# Minibinder design against a Nostoc tetratricopeptide repeat protein

The target is a tetratricopeptide repeat protein from Nostoc sp.

Target sequence: MNSAKTIKLLIKQVKYAENIRNYQEAEVLWLSIIKLKPDDVVAYVRLAKLLSDQNKTEAALALYQQALKIEPSVQIYTDLGIWLLGIRKPEEAIAAFQEALRLNPGHQNAAQAFNKLQHNSHDR

Starting binder: MSDSDDEREELRARAIELLREIAEVIAGGKPSPSEVDRLVNRAINILIDSFEVIDDSEDAKAIARALFELLDELQELQQ

All structures and effects on binding here are computed predictions, not measurements.

## Binder helix 2 and the adjoining loop

Problem: Binder Ser50, in helix 2, hydrogen bonds to target Arg88 through both backbone and side chain. What does asparagine in place of Ser50 do?

Solution: Predicted affinity falls steeply from that of the starting design, which remains the reference, the best design so far. No reliable binding mode emerges, perhaps because the larger amide fits poorly beside the arginine.

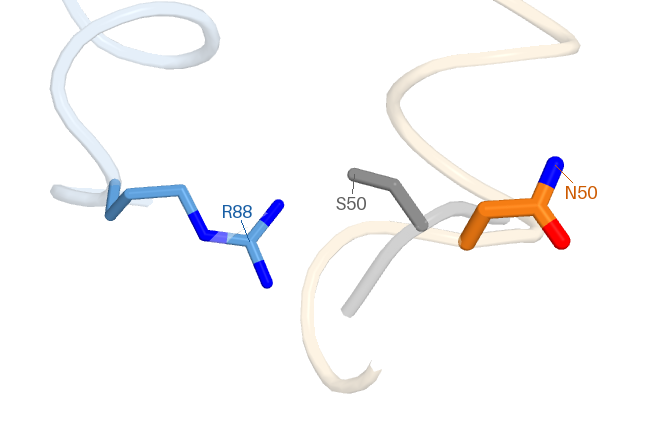
Asparagine (orange) in place of binder Ser50 (gray), overlaid on the earlier pose, with target Arg88 (blue). Each close-up shows one of several predicted models, with close polar atoms joined by dashes; the text follows the consensus of the predictions, so the two can differ.

Problem: Binder Val40, earlier in helix 2, grazes target Ile82 and Asn109. How does histidine in place of Val40 fare?

Solution: It is far inferior by the score, and the binder's placement becomes uncertain. A polar ring may be too bulky for this spot.

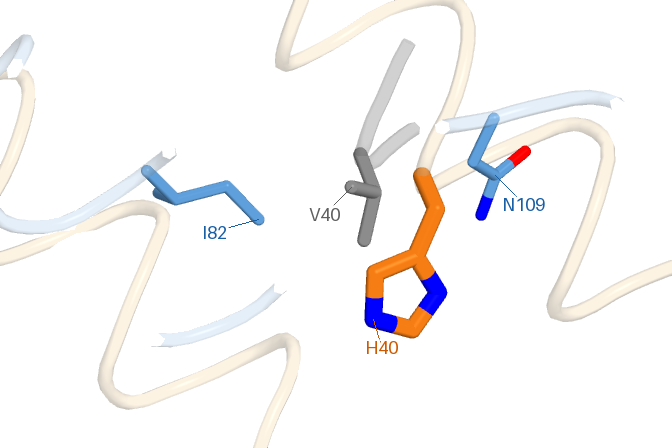
Histidine in place of binder Val40, with target Ile82 and Asn109.

Problem: Binder Ser50's hydrogen-bond partner, target Arg88, is positively charged. What happens with glutamate in place of Ser50?

Solution: The replacement is predicted to be severely damaging and yields no trustworthy complex. As with asparagine, size may be the obstacle, despite the complementary charge.

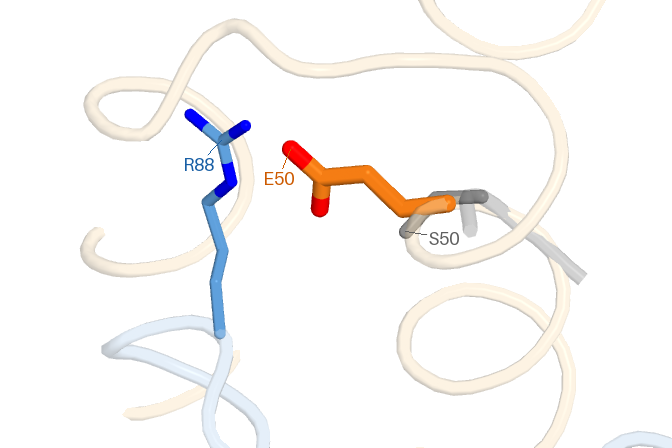
Glutamate in place of binder Ser50, with target Arg88.

Problem: Binder Ile54, in the loop after helix 2, makes a backbone hydrogen bond to target Arg88. What follows from glutamine in place of Ile54?

Solution: Predicted affinity rises sharply, and this design becomes the reference. Gln54 has no stable target contact, while binder Ile48 loses its packing on target Ala113 and binder Phe51 leaves target Leu85. The contacts do not explain the gain. A polar side chain possibly suits the loop better, and in the new reference it is binder Asp55 that makes a backbone bond to target Arg88.

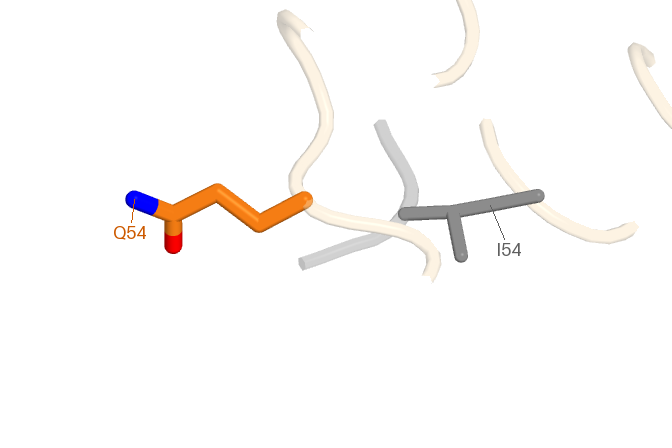
Glutamine in place of binder Ile54, with no target residue near enough to show.

## Binder helices 2 and 3

Problem: In this reference, binder Ser50 and Glu52 only brush target Arg88 and Asn120, respectively, while binder Ala64 in helix 3 rests on target Gly86. What comes of glycine in place of both Ser50 and Glu52, plus arginine in place of Ala64?

Solution: The design greatly underperforms in silico. Neither glycine holds a contact, and binder Asp55 loses its bond to target Arg88. Yet Arg64 packs on target Gly86 and bonds to its backbone, binder Phe51 gains target Leu85 and Leu117, and binder Arg65 meets target Asp53. The glycines may loosen the end of helix 2, though this step isolates no cause.

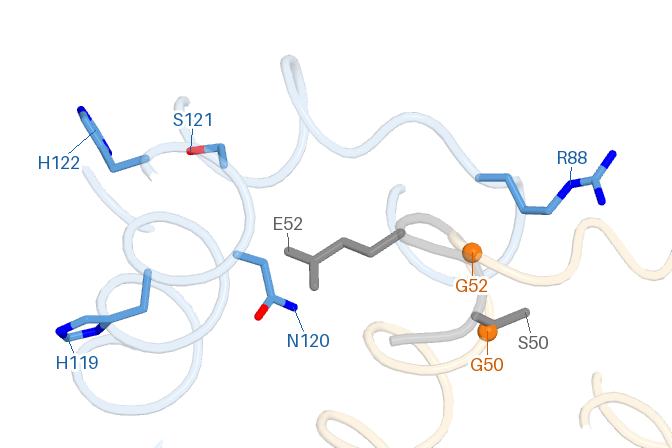
Glycine in place of binder Ser50 and Glu52, with target Arg88, Asn120 and nearby residues.

Problem: Binder Val40 now packs against target Asn109, binder Ser50 skims target Arg88, and binder Phe68 lies on target Trp83. What about alanine in place of both Val40 and Ser50, with glutamate in place of Phe68?

Solution: By the score, this is far inferior, and the complex cannot be modelled with confidence. Putting a charge where two aromatic rings meet is plausibly costly, but either alanine could contribute.

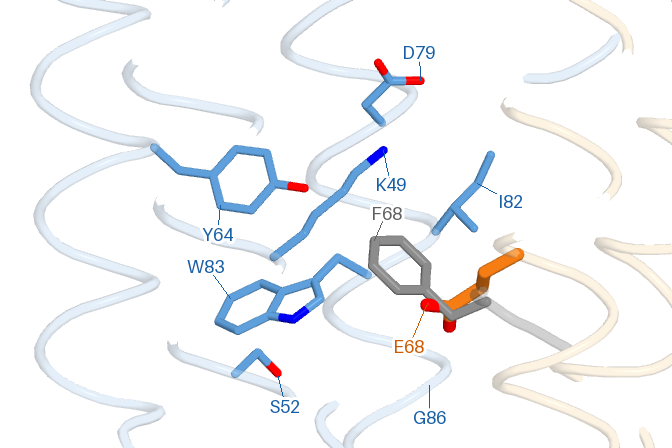
Glutamate in place of binder Phe68, with target residues including Lys49, Ile82 and Trp83.

## Around target Lys116 and Pro90

Problem: Target Lys116 packs against binder Asn45 and forms a salt bridge with binder Asp49, while binder Phe51 covers target Arg88 and Pro90. What results from glutamate in place of Asn45, glutamine in place of Asp49 and valine in place of Phe51?

Solution: The combination is predicted to be tolerated, with no clear gain, so the reference stays. Glu45 and Gln49 hardly reach target Lys116, and Val51 keeps only target Pro90. Neither the salt bridge nor the aromatic ring seems indispensable.

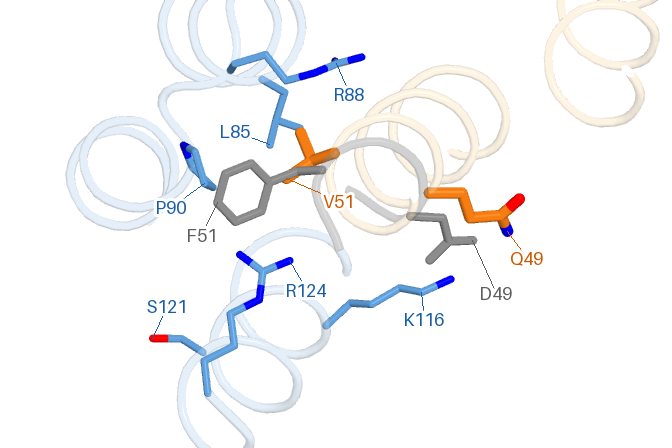
Valine in place of binder Phe51 and glutamine in place of Asp49, with target Arg88, Pro90 and Lys116.

Problem: Binder Asp49 pairs with target Lys116, binder Phe51 lies against target Arg88 and Pro90, and binder Arg65 grazes target Asn55. How do histidine in place of Asp49, glutamine in place of Phe51 and methionine in place of Arg65 compare?

Solution: Predicted affinity falls. His49 has no lasting contact, Gln51 retains target Pro90, and Met65 reaches target Trp83. Binder Asn45 also stops packing on target Lys116. Releasing that lysine, or making position 51 polar, could account for the decline.

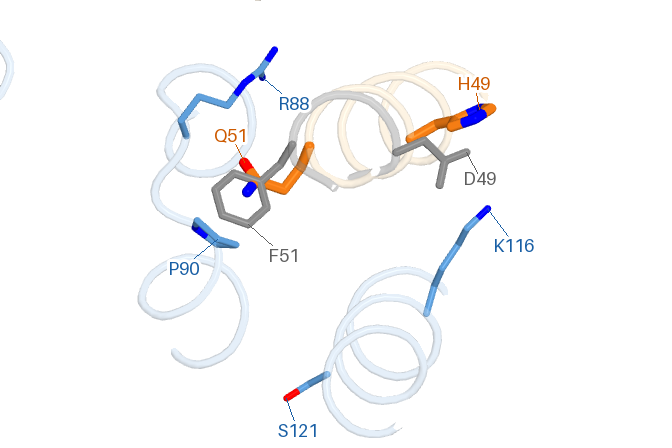
Glutamine in place of binder Phe51 and histidine in place of Asp49, with target Arg88, Pro90 and Lys116.

Problem: Binder Asn45 leans on target Lys116. What does aspartate in place of Asn45 do alone?

Solution: Predicted affinity is essentially unchanged, and the reference is kept. Asp45 scarcely meets the lysine, while binder Asn41 gains a hydrogen bond to target Asn109 and, with binder Ile44, packs against it. These shifts may cancel.

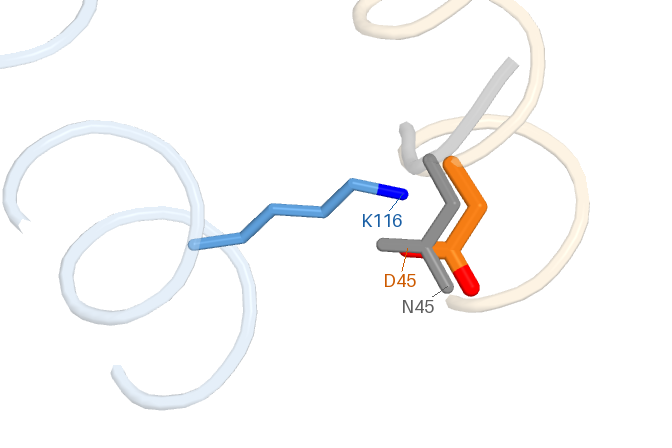
Aspartate in place of binder Asn45, with target Lys116.

## Across the interface and its margins

Problem: Binder Val40 sits against target Asn109. What is the effect of alanine in place of Val40 by itself?

Solution: It is predicted to be highly damaging. Ala40 makes only glancing contact with that asparagine. Together with the histidine step, this suggests a site suited to a nonpolar group of about valine's size.

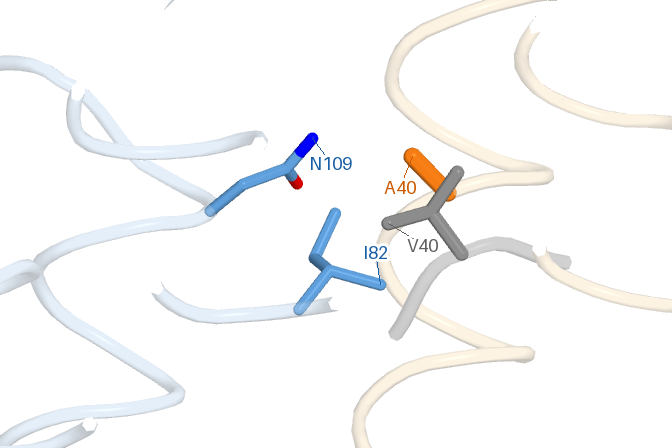
Alanine in place of binder Val40, with target Ile82 and Asn109.

Problem: Binder Leu47 contacts target Leu85, binder Phe51 covers target Arg88 and Pro90, and binder Glu76 forms a salt bridge with target Arg46. What happens with glutamate in place of Leu47, tyrosine in place of Phe51 and glutamine in place of Glu76?

Solution: The design roughly matches the reference in silico and is not carried forward. Glu47 still meets target Leu85, and Tyr51 keeps the ring's contacts while adding packing and a hydrogen bond with target Arg124. Gln76 only skims target Glu18 and Arg46. The new bond might offset the lost bridge.

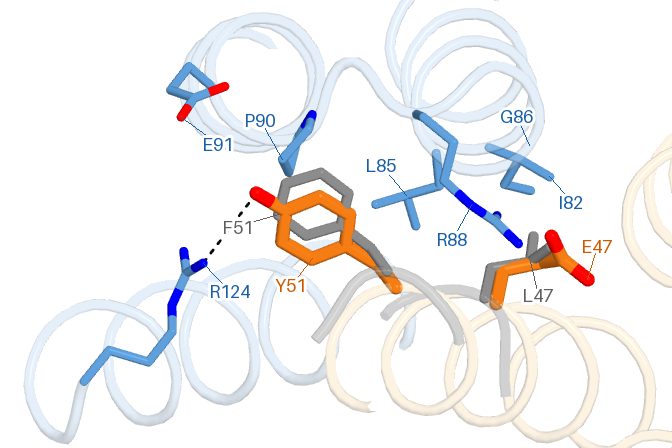
Tyrosine in place of binder Phe51 and glutamate in place of Leu47, with target Leu85, Arg88, Pro90 and Arg124.

Problem: Binder Glu52 lightly touches target Asn120. How does lysine in place of Glu52 perform?

Solution: Predicted affinity falls a long way, although Lys52 packs against that asparagine. One possibility is that positive charge is unwelcome near target Arg124.

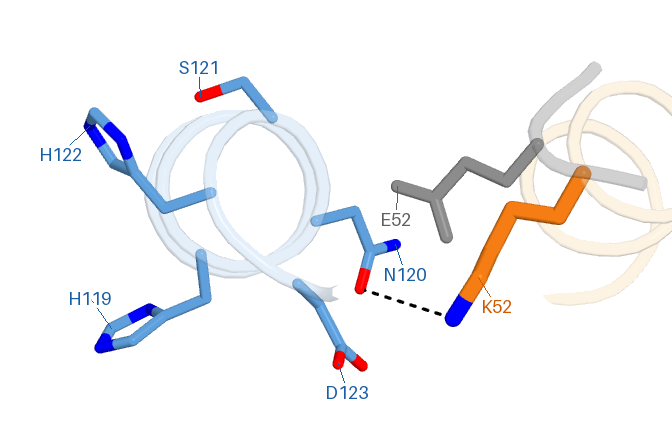
Lysine in place of binder Glu52, with target His119 through Asp123.

Problem: Binder Glu7, in helix 1, has no persistent target contact. What changes with aspartate in place of Glu7?

Solution: The two designs are about level by the score, so the reference stands. Asp7 also lacks a steady partner and keeps the charge, which probably explains the indifference.

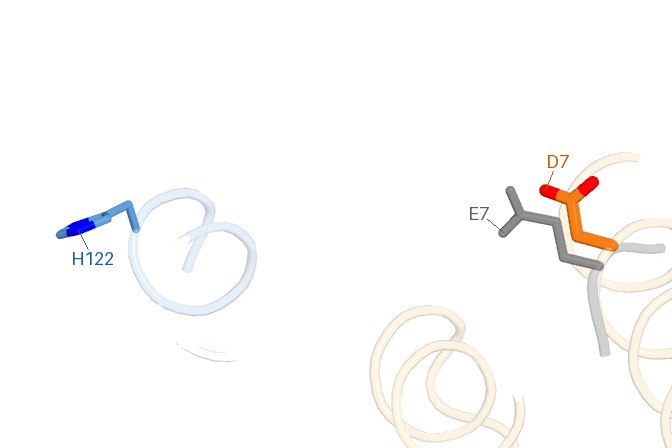
Aspartate in place of binder Glu7, with target His122.

Problem: Binder Asp49 pairs with target Lys116, binder Val53 has no regular partner, and binder Ala64 rests on target Gly86. What follows from asparagine in place of Asp49, phenylalanine in place of Val53 and lysine in place of Ala64?

Solution: This variant underperforms badly in silico, with no dependable binding geometry. Both steps with a long, positive side chain at position 64 fare poorly, hinting at limited room, but both include other replacements.

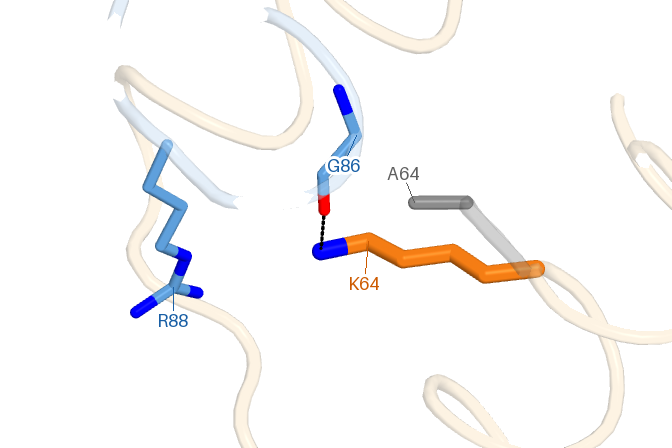
Lysine in place of binder Ala64, with target Gly86 and Arg88.

Problem: Binder Asn45 leans on target Lys116, binder Phe51 on target Arg88 and Pro90, and binder Arg65 just reaches target Asn55. What comes of aspartate in place of Asn45, isoleucine in place of Phe51 and lysine in place of Arg65?

Solution: The set is predicted to be advantageous and becomes the reference. Asp45 keeps the lysine contact and hydrogen bonds to target Gln112, and Ile51 adds target Leu85 to the earlier packing. Lys65 packs on target Asp53 and bonds to its backbone, while binder Asn41 gains packing and a hydrogen bond with target Asn109. Since Asp45 alone is neutral, the gain likely needs one or both of the other replacements.

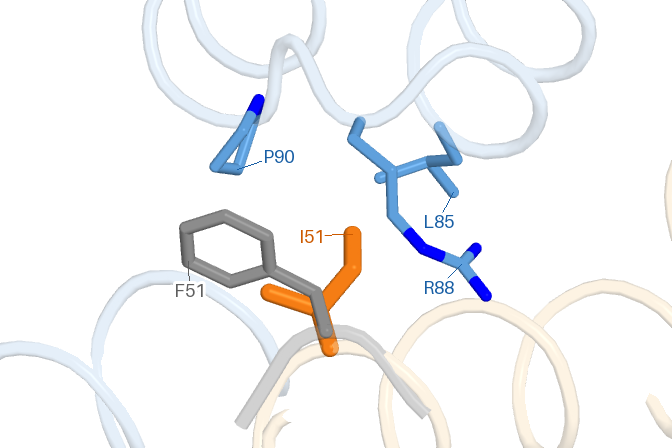
Isoleucine in place of binder Phe51, with target Leu85, Arg88 and Pro90.

Problem: Binder Glu52 now forms a salt bridge with target Arg124. What does leucine in place of Glu52 do?

Solution: It is inferior by the score. Leu52 packs against target Asn120 but cannot form the bridge. Binder Glu76 also loses its bridge to target Arg46, while binder Asp45 trades packing for a bridge with target Lys116. As the lysine step also suggests, position 52 appears to favor negative charge.

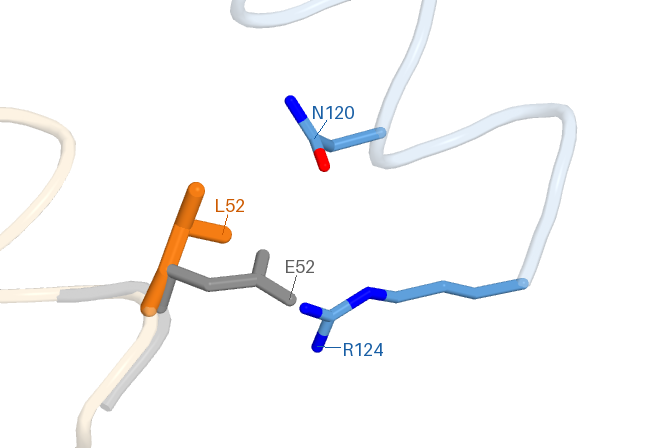
Leucine in place of binder Glu52, with target Asn120 and Arg124.

## The whole interface

The best design carries Asp45, Ile51, Gln54 and Lys65, and far outperforms the start in silico, with a confidently modelled interface.

Final binder: MSDSDDEREELRARAIELLREIAEVIAGGKPSPSEVDRLVNRAIDILIDSIEVQDDSEDAKAIAKALFELLDELQELQQ

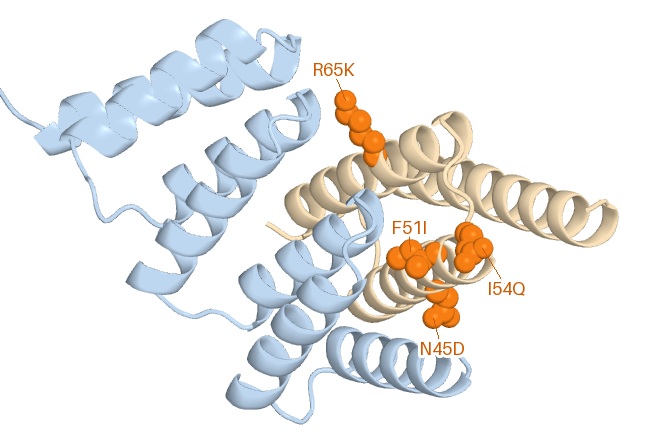
The final complex, with the target pale blue, the binder pale orange and the changed side chains as orange spheres.

The predictions favor a nonpolar stripe on binder helix 2, where Val40, Ile44, Leu47, Ile48 and Ile51 cover target Asn109, Ile82, Leu85, Leu117 and Pro90. Position 40 prefers valine to alanine or histidine, while 47 and 51 seem more permissive. In binder helix 3, small Ala64 meets target Gly86 and aromatic Phe68 meets target Trp83, though neither is tested alone.

Polar contacts surround this stripe. Binder Asn41 and Asp45 bond to target Gln112, binder Ser50 and Asp55 to target Arg88, and binder Lys65 to target Asp53. Binder acids at 49, 52, 72 and 76 pair with target Lys116, Arg124, Lys49 and Arg46. The predictions also favor glutamine over isoleucine at binder position 54. They argue against enlarging Ser50 or removing the acid at 52 and, less certainly, against glycines in helix 2, bulk at 64 or charge at 68.